# Nanobody substitutions against an OmpR/PhoB-type domain

The target is a bacterial OmpR/PhoB-type domain-containing protein.

Target sequence: MLEISLHRPDRIIFEGKEVKVTTIGFSLLYLLAQHRGQVVSYKDILKKLWKDEDVAIYTQINYHICRIRKDISKAINNKSRYVKKIRIIFKTVPGRGLMLDIKEKELETNF

Starting nanobody, numbered sequentially along the chain: DVQLVESGGGLVQPGGSLRLSCAASESIFNSIFMAWYRQGPGEQRELVAVIMGGGTTSYADSVKGRFTISRDNAKNMVYLLMSNLRPEDTAVYYCNRLGGSPWGQGTQVTVSS

Predicted complex (target, then binder):
Amino acid sequence: MLEISLHRPDRIIFEGKEVKVTTIGFSLLYLLAQHRGQVVSYKDILKKLWKDEDVAIYTQINYHICRIRKDISKAINNKSRYVKKIRIIFKTVPGRGLMLDIKEKELETNF
Amino acid sequence: DVQLVESGGGLVQPGGSLRLSCAASESIFNSIFMAWYRQGPGEQRELVAVIMGGGTTSYADSVKGRFTISRDNAKNMVYLLMSNLRPEDTAVYYCNRLGGSPWGQGTQVTVSS
């Protein structure tokens, strides 16, 4: 269960645990949640999140998804079964973009 | 340093329309989310609408279908078009980046029955 609330944009809830995230990390997760189960290209991530495209931001996108994975893993005590599950859910699709690969019933997005 | 200036509020009859404007400093406007909030008398400030840099929007259920958030990236402006206004929409309206500070003075919207 992943919960993302615009009322608390400094954190998410994953498996009942609060996970602090950066502003960019939260915004990235919210965008991916709007496209649950679909690849969002790096170009579209930049275009949809920022008003101006910036080449340096491409490399930062991968940094932010990796940071999100690490922060979630730490919050659930780095259990080995969750490490693989986290990478499957918060997925990097090489050469294409990112995907939040989670079932609809396991995702809650609150306004 | 004036970072946020809300305007366009006023007194309006139920069913009426208003267009709120927000002039934001470049640093605030370059945030990924810009948002409108409102605060009624004795209430906590609540999120009303959000818009991403690329134009994707989301709304509170209480205003969905009646309010429209938009942005003009060339002018660093955010707008809230409010239609079919109701007495419960009476509040001071604020714009900001999502979860952000500092806050502007806001603009008062009063819907008088």

All structures and effects described here come from computation, and none has been measured experimentally.

Mutant 1. V50I leaves predicted affinity essentially unchanged, so the starting nanobody remains the template for further substitutions. Val50 in CDR2 rests against the target's Leu6 and Phe111. Isoleucine keeps Leu6 and exchanges Phe111 for Tyr30, apparently an even trade between hydrophobic contacts.

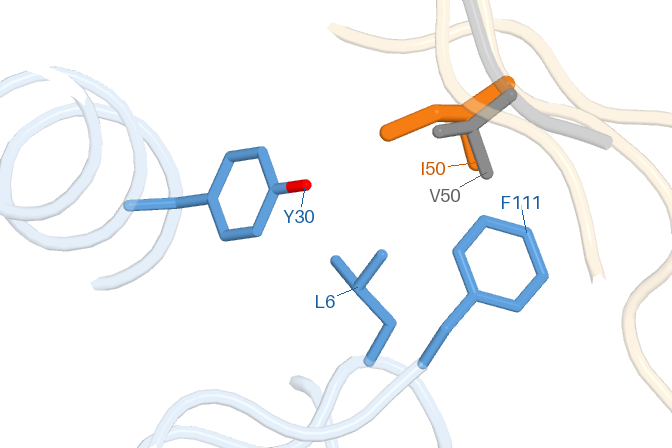
V50I with the old side chain in gray, the new one in orange and target Leu6, Tyr30 and Phe111 in blue. Throughout, dashed lines are the polar contacts of just the one model drawn; the discussion ignores those that don't recur across predictions.

Mutant 2. With M52A/G99R, computed binding goes down sharply, and the nanobody can no longer be placed reliably. In the template, Met52 in CDR2 lies against target Tyr30, while Gly99 in CDR3 only grazes target Pro9. Shortening the methionine could remove useful packing, but the arginine may also contribute.

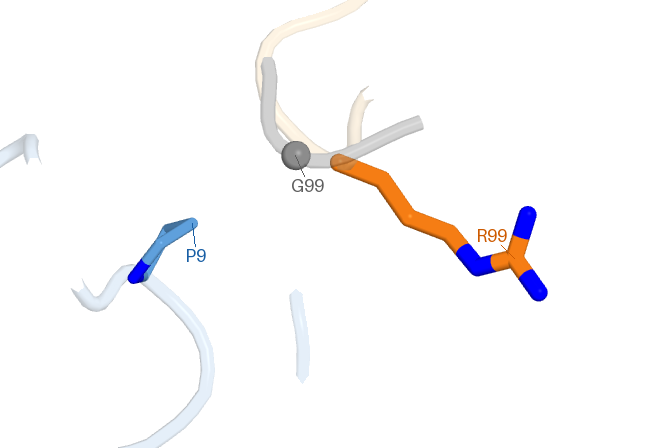
G99R near target Pro9, with the mutant overlaid on the template's pose.

Mutant 3. T56A makes no appreciable difference to the modelled interface and is not kept. Thr56 in CDR2 just brushes target Lys48, and alanine has no consistent contact, suggesting that this threonine contributes little.

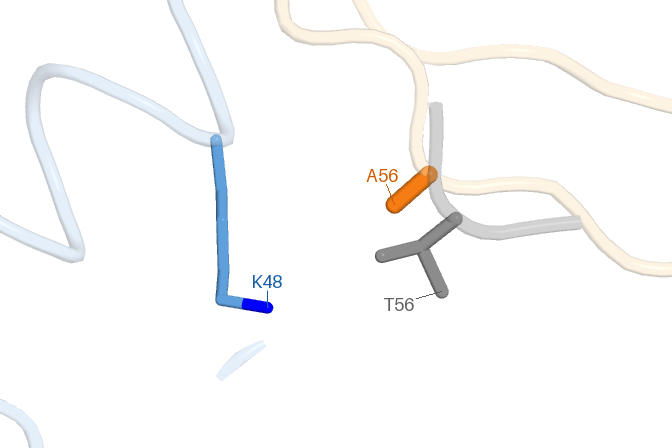
T56A beside target Lys48.

Mutant 4. Computed binding holds level with G99Y, and the template stays. Where glycine hardly reaches the target, tyrosine lies against its Pro9 and Asp10 and forms a hydrogen bond to Asp10. These added contacts bring no net predicted gain.

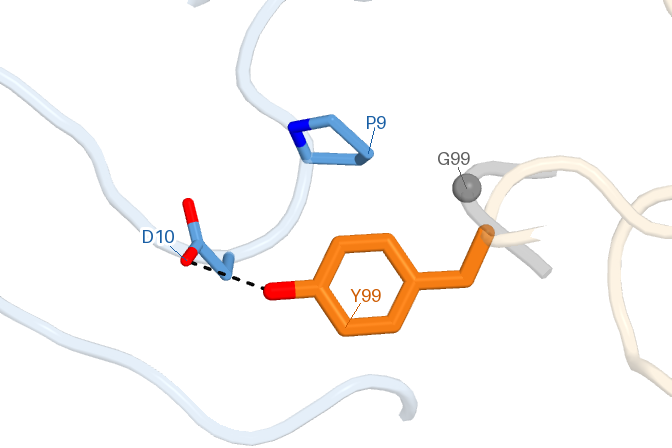
G99Y with target Pro9 and Asp10.

Mutant 5. Predicted affinity falls with F33H, and the binding pose becomes uncertain. Phe33 in CDR1 sits against the target's Leu6, Ser27 and Tyr30. Histidine is also aromatic, but it is smaller and more polar, which probably suits this largely nonpolar patch less well.

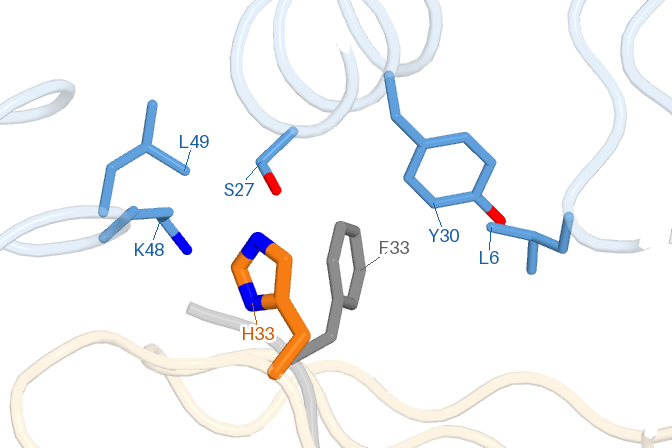
F33H among target Leu6, Ser27, Tyr30, Lys48 and Leu49.

Mutant 6. The modelled interface deteriorates severely with V50W, leaving no dependable pose. The space beside target Leu6 and Phe111 accommodates valine or isoleucine, but tryptophan's double ring is probably too large for it.

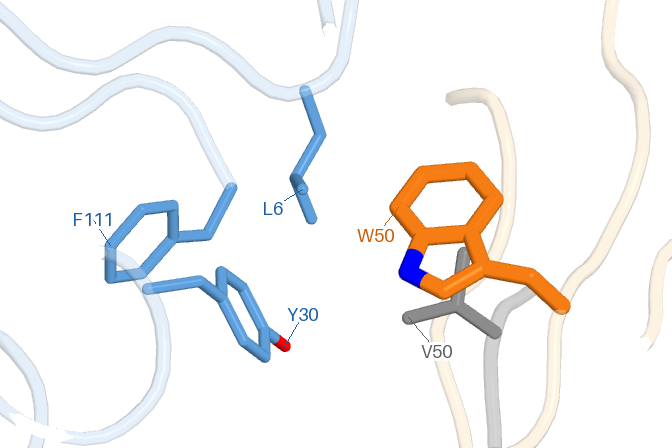
V50W with target Leu6, Tyr30 and Phe111.

Mutant 7. I32L/L98P lowers computed binding, and the complex is not modelled with confidence. The template's Ile32 in CDR1 contacts target Ile24, Ser27 and Leu49, and its Leu98 in CDR3 covers target Pro9. Leucine changes the branching at position 32, while proline shortens the side chain and constrains the backbone at 98. Either could be responsible.

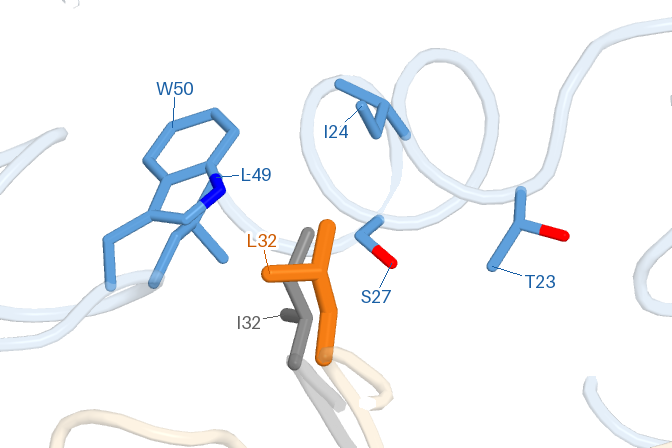
I32L with target Thr23, Ile24, Ser27, Leu49 and Trp50.

Mutant 8. With G53D, predicted affinity falls steeply and no reliable pose emerges. Gly53 in CDR2 skims the target stretch from Lys48 to Lys51, at the end of a helix. An acid might seem a good partner for those lysines, but there may be too little room for a side chain here.

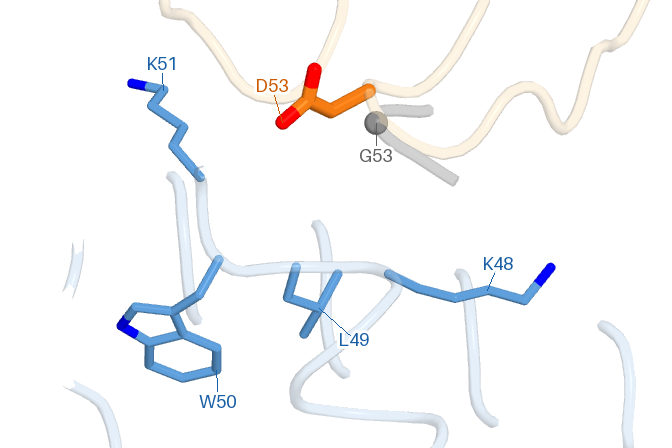
G53D beside target Lys48, Leu49, Trp50 and Lys51.

Mutant 9. G99V leaves computed binding about where it was and is not carried forward. Valine makes fuller contact with target Pro9 than glycine does, but as with tyrosine, the extra packing gives no predicted advantage.

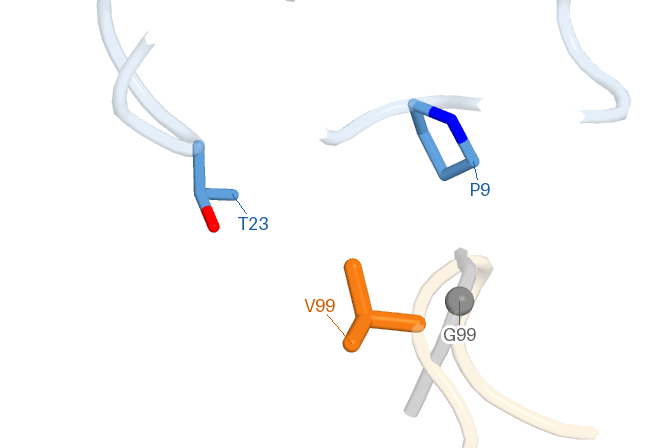
G99V with target Pro9 and Thr23.

Mutant 10. Predicted affinity holds steady with I32R, so the template is unchanged. Arginine meets the same target residues as isoleucine (Ile24, Ser27 and Leu49), plausibly through the nonpolar part of its side chain. Elsewhere, the nanobody's Met52 loses contact with target Tyr30, without a clear net cost.

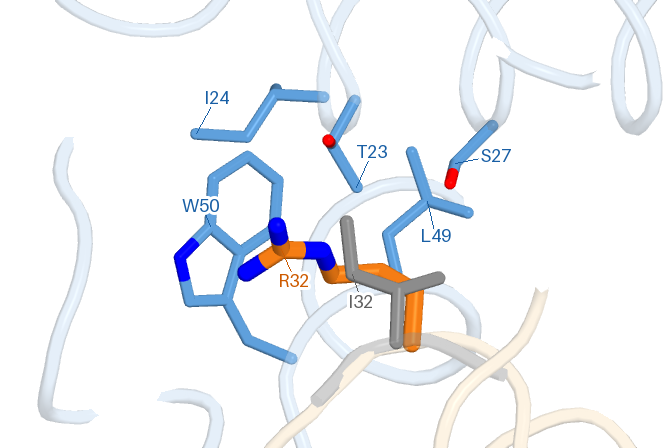
I32R with target Thr23, Ile24, Ser27, Leu49 and Trp50.

Mutant 11. The modelled interface improves with N30R/S58N, which becomes the template. In CDR1, Asn30's hydrogen bond to target Lys51 is lost, and arginine finds no consistent partner. In CDR2, Asn58 keeps serine's contact with target Phe111 and adds a hydrogen bond to target Tyr30. That bond is a plausible source of the gain, although neither substitution is tested alone.

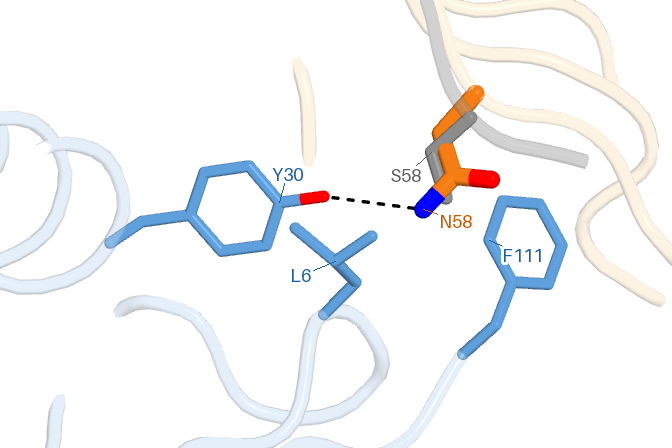
S58N with target Leu6, Tyr30 and Phe111.

Mutant 12. Computed binding goes up with Y59R, and the substitution joins N30R/S58N in the template. Tyrosine and arginine at this CDR2 position both make only marginal contact with target Phe111, so the contacts do not explain the gain.

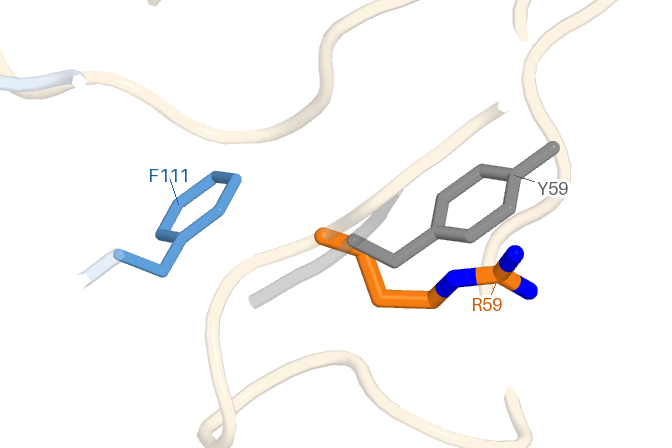
Y59R near target Phe111.

Mutant 13. I32F/N58S brings predicted affinity down. In the current template, Ile32 reaches target Trp50 as well as Ile24, Ser27 and Leu49, and phenylalanine keeps all four and adds Thr23. The return to Ser58 removes the hydrogen bond to target Tyr30 and most of the contact with Phe111. This fits a useful role for Asn58, though the bulkier Phe32 may share the blame.

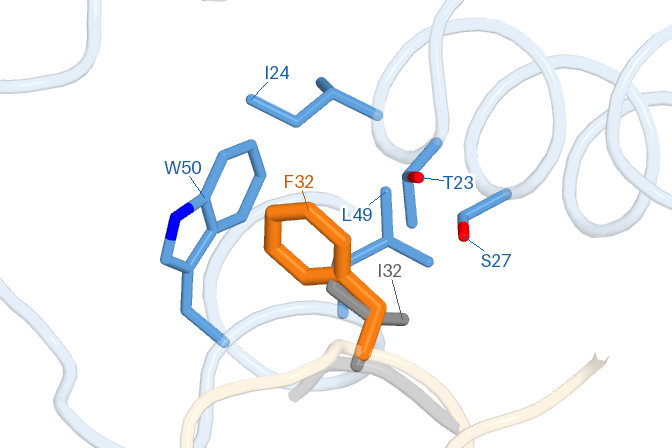
I32F with target Thr23, Ile24, Ser27, Leu49 and Trp50.

Mutant 14. Computed binding goes down heavily with F29H, and the pose is no longer well defined. The template's Phe29 in CDR1 lies against target Lys51. A polar ring may pack less well along the lysine's hydrocarbon chain, or may give less support to the CDR1 loop itself.

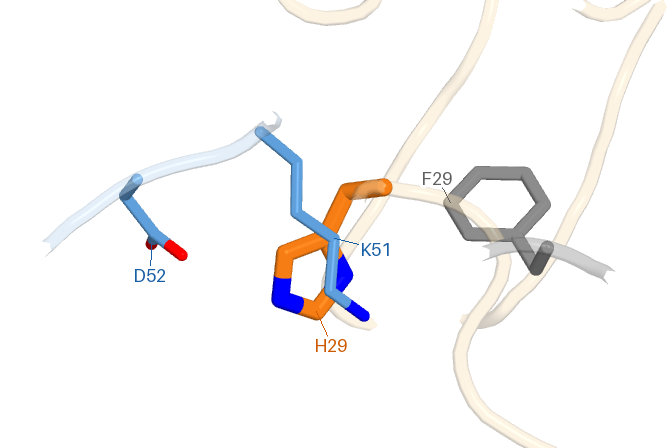
F29H near target Lys51 and Asp52, with the mutant overlaid on the template's pose.

Mutant 15. With G99A, the modelled interface deteriorates. Alanine rests on target Pro9, which glycine scarcely meets. The larger valine and tyrosine were tolerated on the starting template, so simple crowding is unlikely, and the contacts leave this loss unexplained.

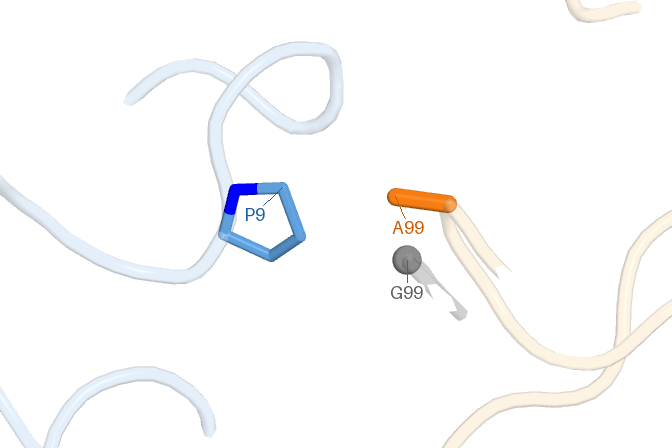
G99A beside target Pro9.

Mutant 16. Predicted affinity falls with G53F. Glycine lies close to target Lys48 through Lys51, whereas phenylalanine only grazes Lys48. Other contacts shift too: the nanobody's Phe33 gains target Phe26, and its Thr56 forms a hydrogen bond to Lys48. However, its Phe29 loses target Lys51, and its Ile32 loses Leu49 and Trp50. The ring seems to push the nanobody away from this helix end, consistent with the lack of room suggested by G53D.

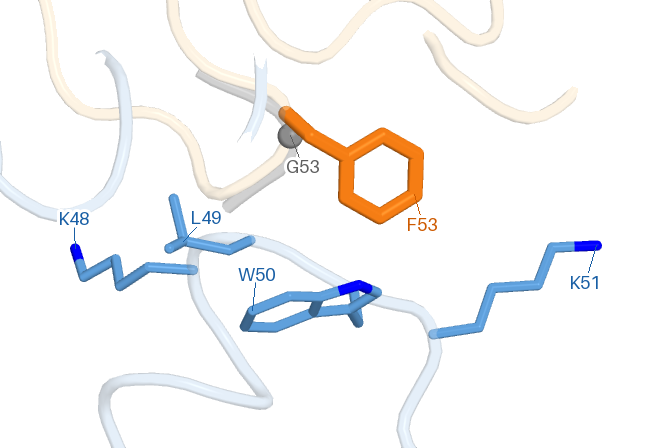
G53F with target Lys48, Leu49, Trp50 and Lys51.

Mutant 17. V50R/G53F sends computed binding far down, and no trustworthy pose remains. G53F alone costs less, so V50R probably adds damage of its own. It puts a long, charged side chain where valine fits against the target's nonpolar Leu6 and Phe111.

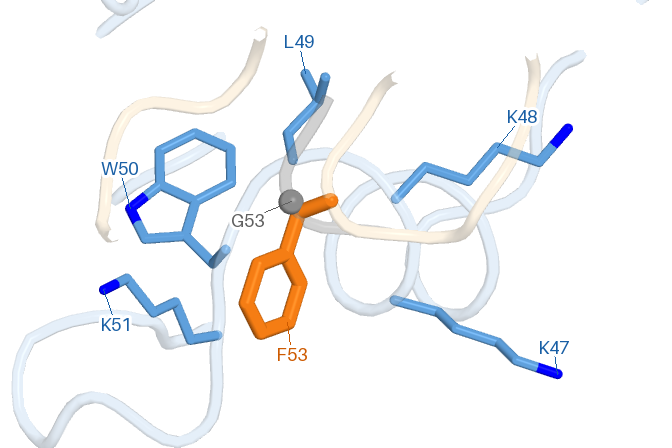
G53F in the double mutant, beside target Lys47 through Lys51.

Mutant 18. Predicted affinity rises with I32P, which is added to the template. Proline keeps isoleucine's contacts with target Ser27, Leu49 and Trp50 and gives up Ile24. Since it gains no partner, the benefit may come from its ring holding CDR1 in a shape that suits the site.

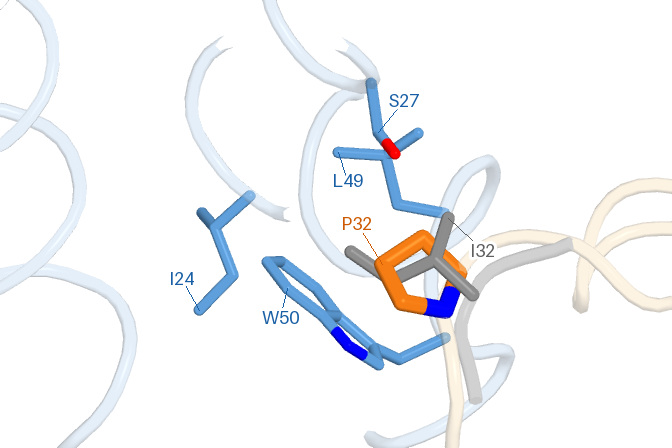
I32P with target Ile24, Ser27, Leu49 and Trp50.

Mutant 19. With L98K, the modelled interface deteriorates sharply and the nanobody's placement becomes unreliable. Leu98 offers a branched, nonpolar surface to target Pro9. A flexible, charged lysine probably replaces that packing poorly, even with target Asp10 nearby.

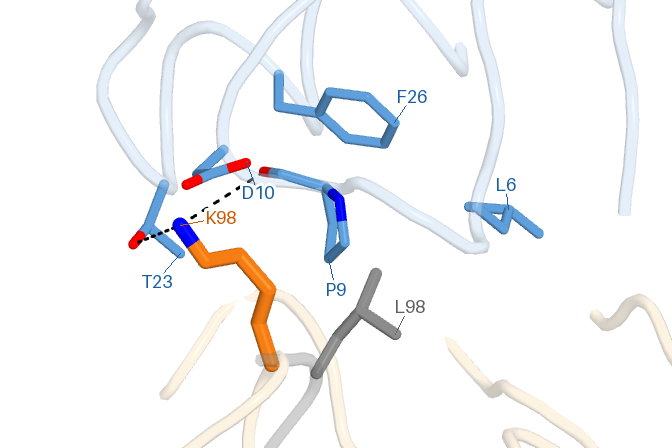
L98K with target Leu6, Pro9, Asp10, Thr23 and Phe26.

The best design is mutant 18, which carries N30R/I32P/S58N/Y59R. Its interface is modelled with confidence, and its predicted affinity is far above that of the starting nanobody.

Final sequence: DVQLVESGGGLVQPGGSLRLSCAASESIFRSPFMAWYRQGPGEQRELVAVIMGGGTTNRADSVKGRFTISRDNAKNMVYLLMSNLRPEDTAVYYCNRLGGSPWGQGTQVTVSS

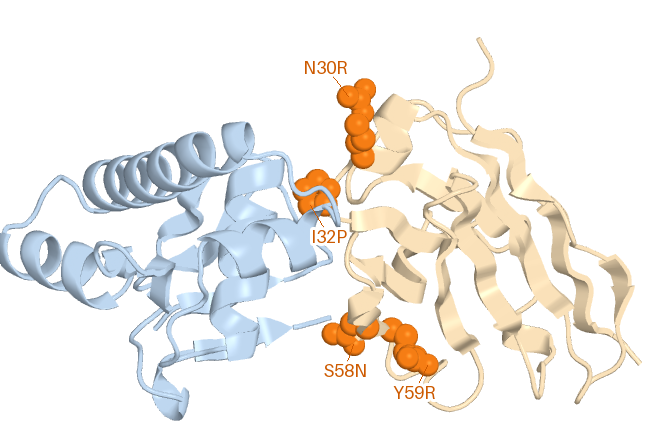
The final complex, with the target in pale blue, the nanobody in pale orange and the side chains that differ from the start as orange spheres.

The predictions favor a nanobody that covers the target's Leu6, Tyr30 and Phe111 with nonpolar side chains of the right size. Phe33 meets Leu6, Ser27 and Tyr30, while Val50 and the framework's Leu47 meet Leu6 and Phe111, with Ala60 also against Phe111. Position 50 takes valine or isoleucine. Met52 lies on target Tyr30, Leu31 and Leu49, and Leu98 covers target Pro9. Asn58 supplies a polar partner for Tyr30.

At the target's helix end, the models favor a close approach by the backbone. In the final design, the nanobody's Gly53 and Gly54 form backbone-to-backbone hydrogen bonds with target Leu49 and Lys48, respectively, and Arg30 has a backbone hydrogen bond to target Trp50. Compact, rigid proline is preferred at position 32, against target Ser27, Leu49 and Trp50. Arginine is favored at 59, for reasons the contacts do not show.

The computed results argue against replacing Gly53, putting bulk or charge at 50, exchanging Phe29 or Phe33 for histidine, and placing lysine at 98. Added contacts at position 99 bring no predicted benefit, so glycine is best left there.